# Fitting a nanobody to the sulfur relay protein TusB/DsrH

An arginine, long-armed and positively charged, sits in a loop near the N terminus of the Spongiibacter sulfur relay protein TusB/DsrH. The surrounding site includes a helical stretch carrying an aspartate, a tyrosine and leucines. All structures and binding effects described here are model predictions, not experimental findings.

Target sequence: MTLHILQTRQSLQRALPAIAAEDCLLLLADACYLALSDTLPKSHSVYALTDDAILRGITLPDTISGIDMAEFVELSGQHTHSASW

Starting nanobody (VHH): QVQLQESGGGLVQAGGSLRLSCAASGYTSGIDIMGWYRQAPGKEREFVAAIDYDGTTYYADSVKGRFTISRDNAKNTVYLQMNSLKPEDTAVYYCAAEETGEPTYIYWGQGTQVTVSS

Structure prediction before any mutation:
Amino acid sequence: MTLHILQTRQSLQRALPAIAAEDCLLLLADACYLALSDTLPKSHSVYALTDDAILRGITLPDTISGIDMAEFVELSGQHTHSASW
Amino acid sequence: QVQLQESGGGLVQAGGSLRLSCAASGYTSGIDIMGWYRQAPGKEREFVAAIDYDGTTYYADSVKGRFTISRDNAKNTVYLQMNSLKPEDTAVYYCAAEETGEPTYIYWGQGTQVTVSS
């Protein structure tokens, strides 16, 4: 089970071929703009760092779970692998 | 230091159109994402639209279908075409930009007033 960390708006397209069925996505920084588009896979759990969304004035849809830095650390520890894109 | 200059605001009747412009200068590493925010009196600043360097656009739900964002990369200038304006669109509109490689800092313009009369 891999946590895919997306840091830019372009990160999703690079990550898509590597996302397995049980993997999760985390939106950081400018990748939070992806929450405003319909391009995220609906079959996977998607998280976003709340501070990064707030900085950009983005209201996260119900399909995306906002997390803080402590929850991010916890989420990273729960996955055997992480990949940054 | 990045500087942003907005123009194009004004008074318009409901149902009318306005086009805002914002030019960036003073950057060292280029400008990545550019966008527009707005703030009505007594309200928090809210996101309106953004466009990245490759032309991908993002819109708040409240403006989808009425507003169109675009940019001229050679001039590092962003535009907001606002159609079918409503009194609820009345606000100060702020240009925002992020310098390439600095995604944690947003530069802001001074704002331009848009007033939509009923």
């Amino acid at each position: 089970m891999t946590l895919h960390i997306l840091q830019t708006r372009q990160s999703l397209q690079r990550a898509l071929p590597a996302i397995a069925a049980e993997d999760c996505l985390l939106l950081l920084a400018d990748a939070c703009y992806l929450a405003l588009s319909d391009t995220l896979p609906k079959s996977h759990s998607v998280y976003a760092l709340t501070d990064d969304a707030i900085l950009r004035g983005i209201t996260l849809p119900d399909t995306i779970s906002g997390i803080d830095m402590a929850e991010f650390v916890e989420l990273s520890g729960q996955h055997t692998h992480s990949a940054s894109w | 230091q990045v500087q942003l200059q907005e123009s194009g605001g004004g008074l318009v009747q409901a149902g009318g159109s306005l086009r805002l412009s914002c030019a960036a200068s003073g950057y060292t590493s280029g400008i990545d994402i550019m966008g527009w925010y707005r703030q009505a009196p007594g309200k928090e600043r809210e996101f309106v639209a953004a466009i990245d360097y490759d032309g991908t656009t993002y819109y708040a739900d409240s403006v989808k279908g009425r507003f169109t964002i675009s940019r001229d990369n050679a001039k590092n200038t962003v535009y907001l075409q606002m159609n079918s304006l409503k009194p609820e669109d009345t606000a100060v509109y702020y240009c925002a930009a992020e310098e390439t490689g600095e995604p944690t800092y947003i530069y802001w313009g001074q704002g331009t007033q848009v007033t939509v009369s009923s």

Numbering runs sequentially along each chain, without an antibody scheme. Every swap is made in the binder and compared with the baseline, the best design so far. The first baseline is the starting nanobody, which cannot be placed reliably on the target.

## 1. Ile33 to Lys

Swapping Ile33 in CDR1 for Lys is predicted to make binding worse. A flexible cation replaces a branched hydrocarbon, but neither version docks convincingly, so contacts cannot explain the decline.

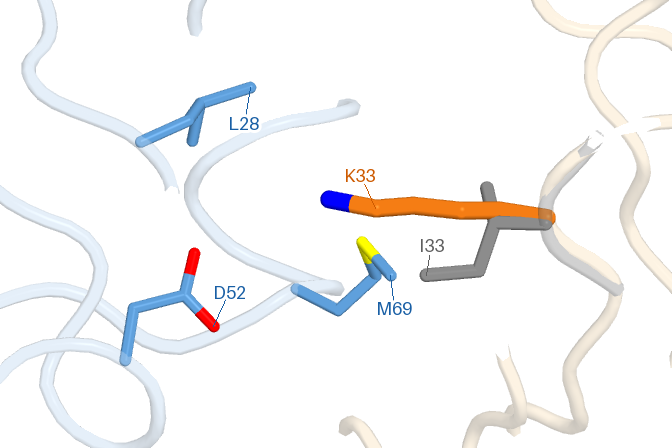
Ile33 to Lys, superimposed near target Leu28, Asp52 and Met69, with the old side chain gray, the new one orange and target residues blue. In every panel, a dashed line is a polar contact in that particular model; the description keeps to bonds found in a majority of the models.

## 2. Tyr58 to Glu

With Tyr58 in CDR2 changed to Glu, the modelled interface deteriorates. An aromatic ring gives way to a carboxylate, and the placement remains too uncertain to say why that hurts.

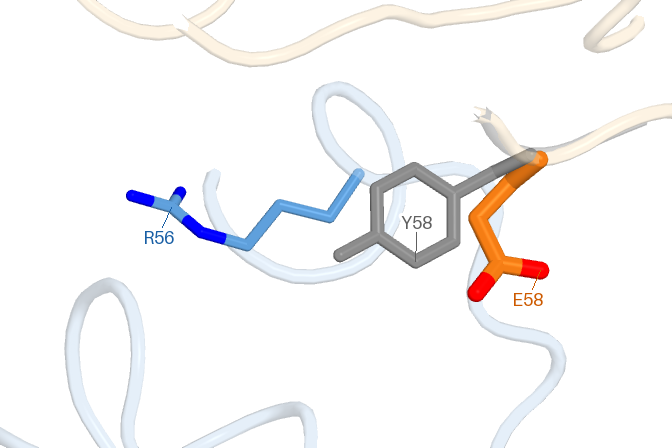
Tyr58 to Glu, superimposed near target Arg56.

## 3. Ile33 to Leu

Ile33 to Leu leaves predicted binding essentially unchanged. Moving the branch point preserves size and hydrophobicity, and the nanobody still finds no definite position. The starting design remains the baseline.

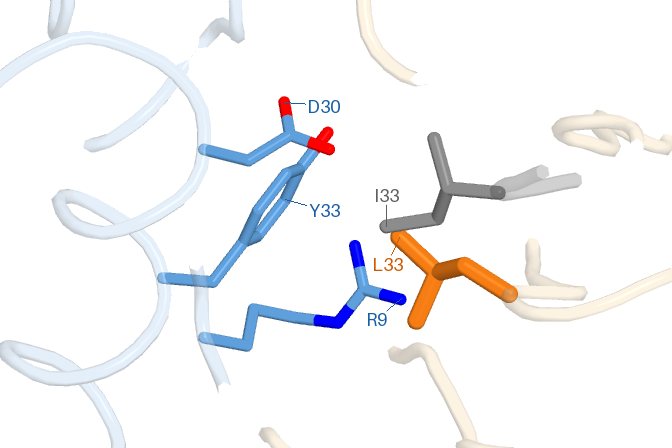
Ile33 to Leu, with target Arg9, Asp30 and Tyr33.

## 4. Ile33 to Phe

The candidate with Phe in place of Ile33 is predicted to bind far better. A defined complex appears, with the new ring resting against target Arg9 and Tyr33. A flat aromatic face can accommodate both a guanidinium group and another ring, which may be what the aliphatic residues lack.

Binder Asp32, Asp52 and Glu98 form salt bridges with that same arginine, while binder Tyr58 lies across target Arg9, Tyr33, Leu34 and Ser37. This candidate becomes the baseline.

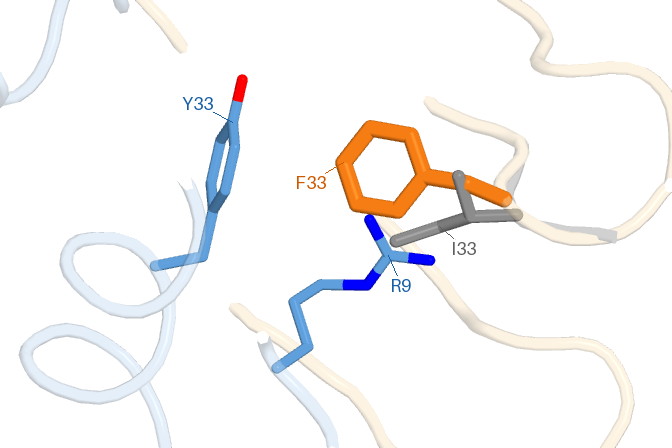
Ile33 to Phe, superimposed beside target Arg9 and Tyr33.

## 5. Asp52 to His

Replacing Asp52 in CDR2 with His makes the modelled interface deteriorate sharply. The aspartate lies against target Arg9 and pairs with its charge. A bulkier, mostly neutral imidazole cannot reproduce that salt bridge, a likely reason the docking becomes uncertain.

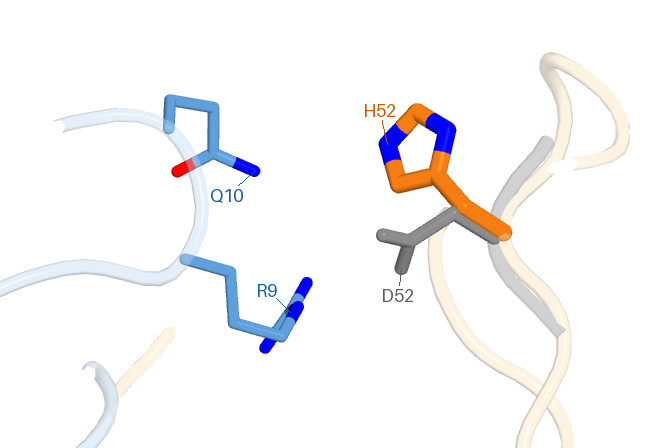
Asp52 to His, overlaid on the baseline complex beside target Arg9 and Gln10.

## 6. Phe33 to Trp

Trp in place of Phe33 is predicted to bind much worse. The well-defined arrangement against target Arg9 and Tyr33 is lost. Aromaticity alone seems insufficient, and the indole may be too large for the space.

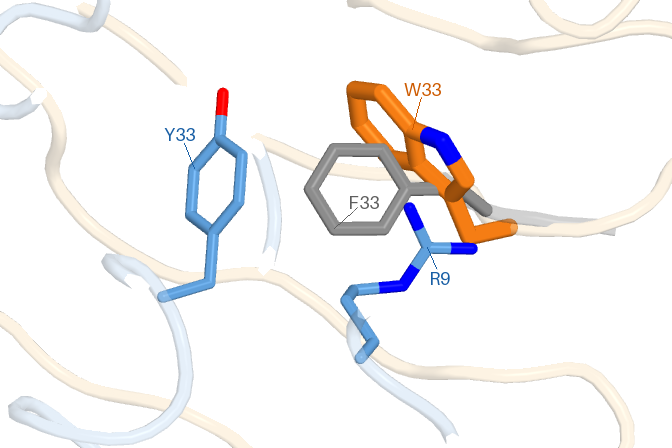
Phe33 to Trp, overlaid on the baseline complex beside target Arg9 and Tyr33.

## 7. Asp52 to Gly

Changing Asp52 to Gly brings a large drop in predicted binding. No reliable complex remains. Glycine cannot crowd its neighbours, so this result and the histidine together suggest that the carboxylate facing target Arg9 is what is missed.

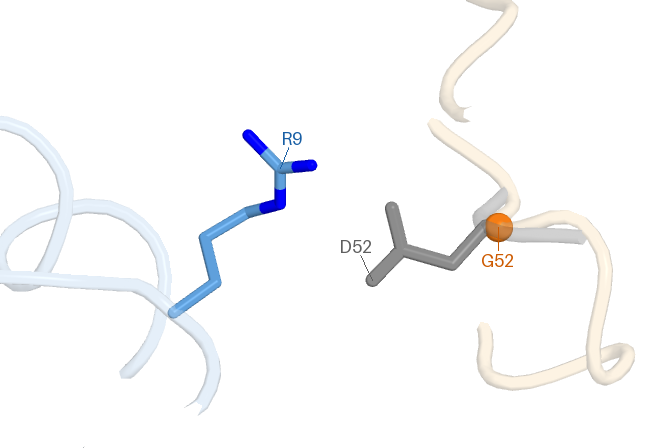
Asp52 to Gly, overlaid on the baseline complex beside target Arg9.

## 8. Asp32 to Trp, Phe33 to Tyr, Asp52 to Glu

This candidate combines Asp32 to Trp, Phe33 to Tyr and Asp52 to Glu, and is predicted to bind far worse. All the original side chains contact target Arg9. The swaps remove one charge, add a hydroxyl to the ring and lengthen the other acid. The docking becomes unreliable, but no single swap can be blamed.

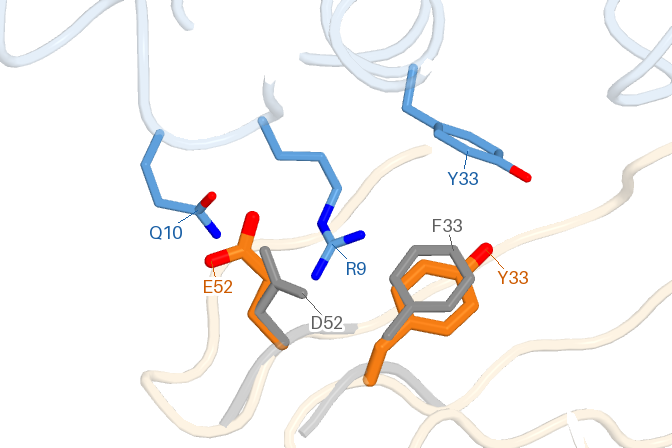
Phe33 to Tyr and Asp52 to Glu, overlaid on the baseline complex with target Arg9, Gln10 and Tyr33.

## 9. Asp32 to Arg, Tyr58 to Phe, Tyr59 to Met

With Asp32 to Arg, Tyr58 to Phe and Tyr59 to Met together, the modelled interface deteriorates severely. Position 32 turns from a partner of target Arg9 into a like charge, and the ring at 58 loses its hydroxyl. Position 59 bonds to target Leu36 through its backbone, which Met could in principle preserve. Repulsion is plausible, but without a trustworthy complex the effects cannot be separated.

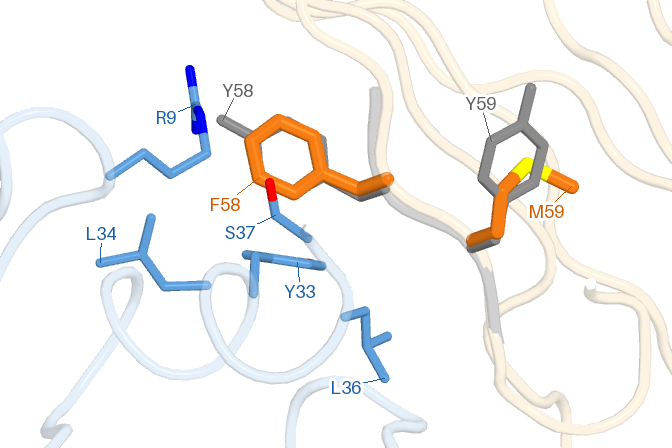
Tyr58 to Phe and Tyr59 to Met, overlaid on the baseline complex with target Arg9, Tyr33, Leu34, Leu36 and Ser37.

## 10. Thr56 to Trp, Tyr58 to Trp, Glu98 to Asp

Thr56 to Trp and Tyr58 to Trp in CDR2, with Glu98 to Asp in CDR3, give much worse predicted binding. In the baseline, Thr56 only grazes target Ser37, Tyr58 is closely fitted, and Glu98 reaches target Arg9 while lying near target Asp30. The candidate has no settled placement. The indoles may overcrowd CDR2, though no swap is isolated here.

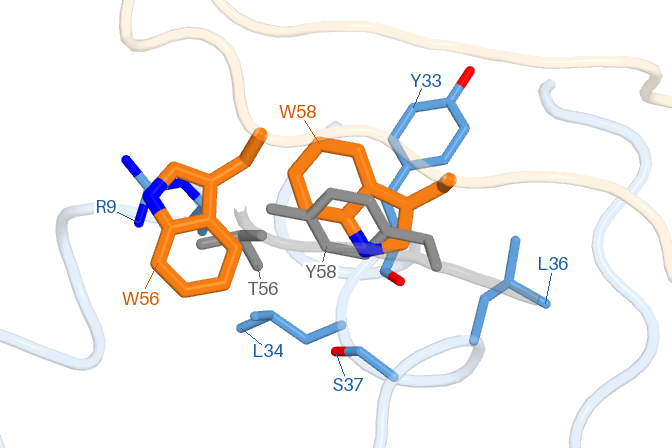
Tyr58 to Trp and Thr56 to Trp, with target Arg9, Tyr33, Leu34, Leu36 and Ser37.

## 11. Tyr58 to Leu

Tyr58 to Leu alone is predicted to bind far worse. The complex loses definition. Leucine is hydrophobic but probably lacks the reach and flat surface to span target Arg9, Tyr33, Leu34 and Ser37.

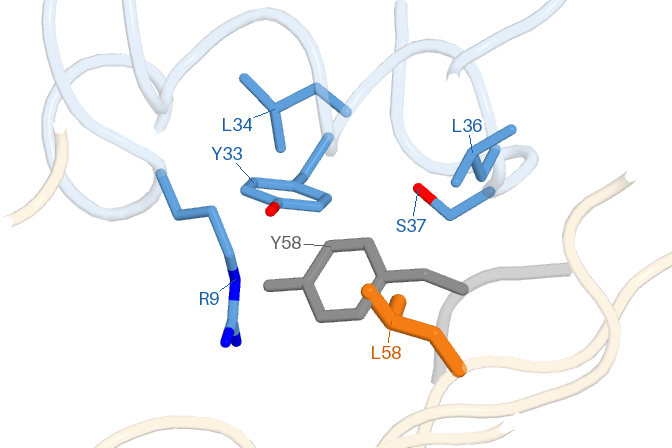
Tyr58 to Leu, with target Arg9, Tyr33, Leu34, Leu36 and Ser37.

## 12. Phe33 to Val

When Phe33 becomes Val, the modelled interface deteriorates greatly. Valine still meets target Tyr33 but no longer reaches Arg9, and the nanobody shifts. Binder Ala50 and Tyr37 pick up contacts with target Tyr33 and Arg56 respectively, while binder Asp32 approaches the like-charged target Asp30.

Backbone hydrogen bonds from binder Phe47 to target Gly57 and binder Tyr59 to target Leu36 disappear, as does the Glu98 salt bridge. The phenyl ring apparently holds the wider interface in register.

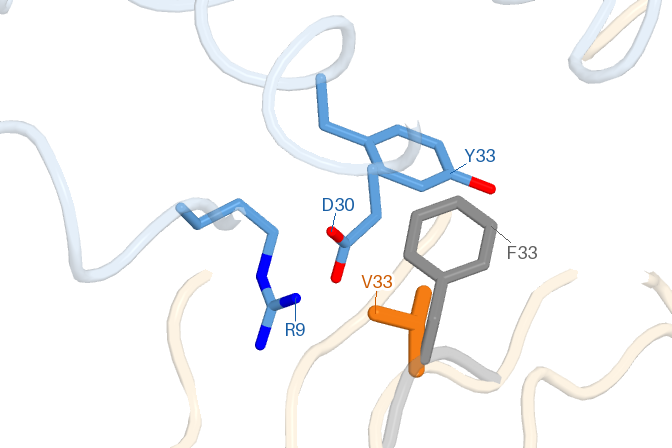
Phe33 to Val, superimposed with target Arg9, Asp30 and Tyr33.

## 13. Phe33 to His

Predicted binding is much worse with His replacing Phe33. The nanobody can no longer be positioned with confidence. This ring is smaller and more polar, and probably a poorer surface for target Arg9 and Tyr33.

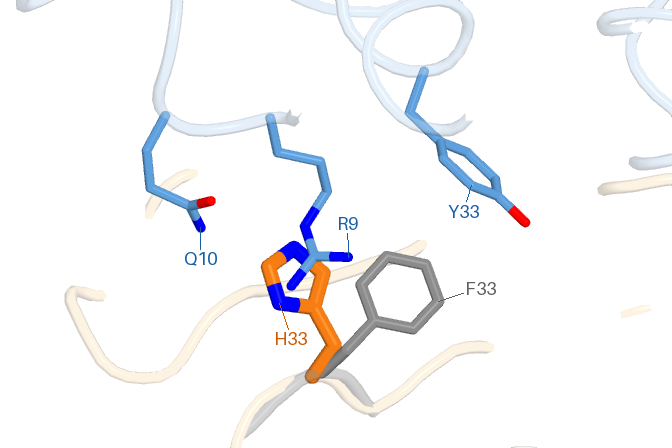
Phe33 to His, overlaid on the baseline complex with target Arg9, Gln10 and Tyr33.

## 14. Thr57 to Gly

Thr57 to Gly in CDR2 causes a large deterioration of the modelled interface. Threonine only brushes target Leu36 and Ser37, and glycine makes no lasting contact, yet the whole binder moves. Binder Tyr58 leaves target Ser37, and hydrogen bonds from binder Tyr37 to target Tyr33 and binder Phe47 to target Gly57 break.

In exchange, binder Phe33 meets target Asp30, binder Asp32 nears that same acid, and binder Tyr37 leans on target Arg56. The β-branched threonine may matter mainly by stiffening the backbone beside Tyr58.

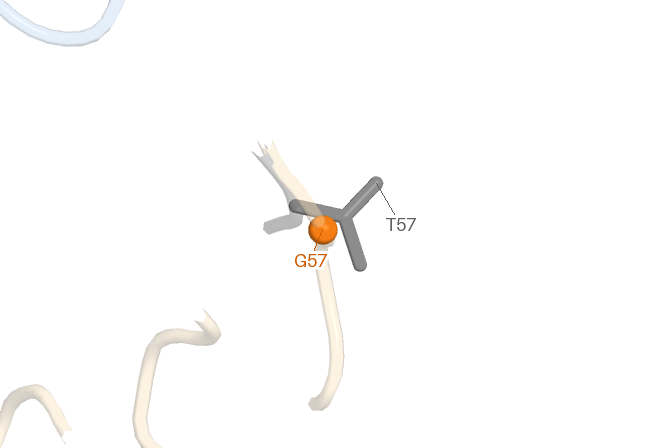
Thr57 to Gly, superimposed, with no target residue close enough to be drawn.

## 15. Phe33 to Gln

Exchanging Phe33 for Gln is predicted to weaken binding greatly. Again no dependable complex emerges. A flexible polar amide seems a poor substitute for the phenyl face against target Arg9 and Tyr33.

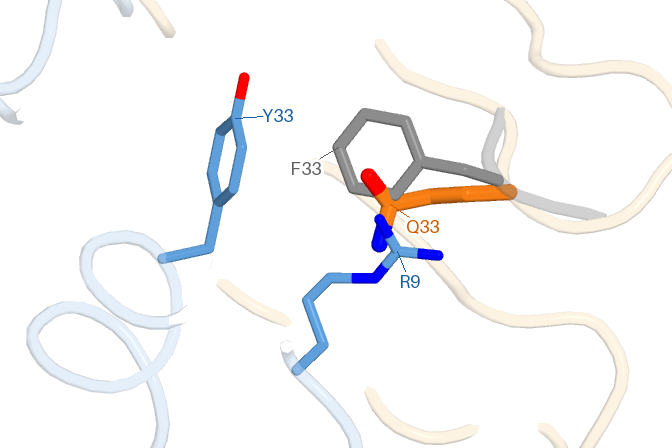
Phe33 to Gln, overlaid on the baseline complex beside target Arg9 and Tyr33.

## 16. Tyr59 to Arg

With Tyr59 in CDR2 swapped for Arg, the modelled interface improves. Both residues make the same backbone-to-backbone hydrogen bond with target Leu36, so the contacts do not explain the gain. Arg59 joins Phe33 in the new baseline.

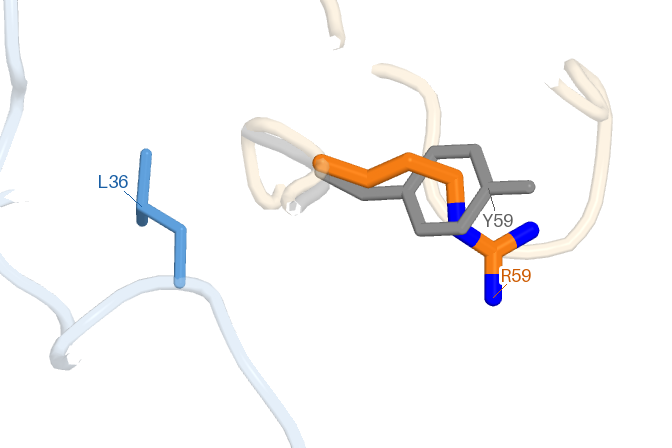
Tyr59 to Arg, beside target Leu36.

## 17. Asp32 to Asn, Glu98 to Asp, Ile106 to Arg

The candidate carrying Asp32 to Asn, Glu98 to Asp and Ile106 to Arg is predicted to bind better. In CDR3, Arg106 hydrogen-bonds to target Tyr33, whereas the isoleucine had no persistent contact.

There are apparent costs. Neutral Asn32 merely skims target Arg9 and Gln10, and the shorter Asp98 also gives up its salt bridge to Arg9 while staying near target Asp30. Arg106 lies close to the like-charged Arg9, and binder Tyr37 loses a hydrogen bond to the backbone of target Arg56. The new bond may help compensate, but the gain belongs to the combination, and all three swaps are kept.

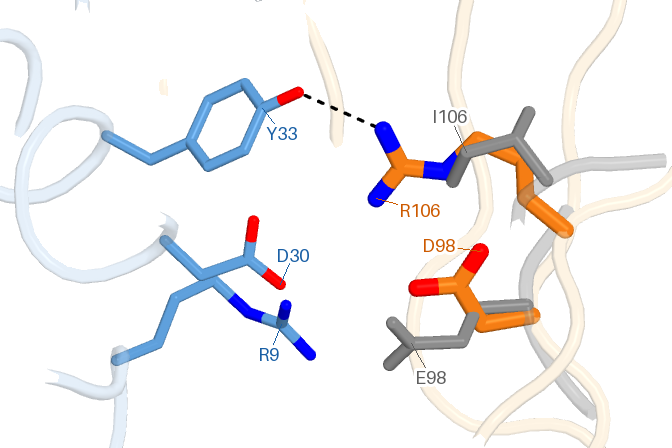
Glu98 to Asp and Ile106 to Arg, with target Arg9, Asp30 and Tyr33.

## What the target wants from a binder

The best design carries Asn32, Phe33, Arg59, Asp98 and Arg106. It docks with confidence and is predicted to bind far better than the starting nanobody.

Final sequence: QVQLQESGGGLVQAGGSLRLSCAASGYTSGINFMGWYRQAPGKEREFVAAIDYDGTTYRADSVKGRFTISRDNAKNTVYLQMNSLKPEDTAVYYCAADETGEPTYRYWGQGTQVTVSS

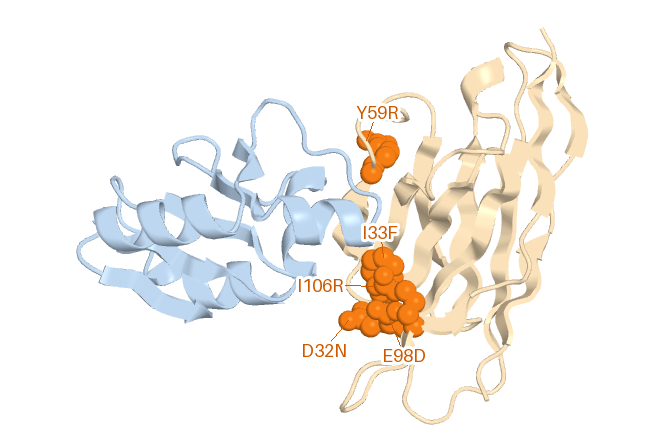
The final complex, with the target pale blue, the binder pale orange and side chains that differ from the start shown as orange spheres.

The predictions favor enclosing target Arg9 and Tyr33 with aromatic rings, Phe at binder position 33 and Tyr at 58, while binder Asp52 supplies a salt bridge to the arginine. The salt bridges from positions 32 and 98 appear dispensable, at least when Arg106 is present.

Around that core, the modelled interface relies on backbone hydrogen bonds from binder Thr57 to target Ser37, Arg59 to target Leu36, and framework Phe47 to target Gly57. Phe47 also rests against target Tyr33 and Leu36, and binder Tyr37 and Arg106 hydrogen-bond to that tyrosine. These framework residues are never varied, so their importance is inferred from contacts alone.

The predictions argue against aliphatic, polar or oversized replacements at binder position 33, losing the acid at 52, removing the ring at 58, and putting glycine at 57.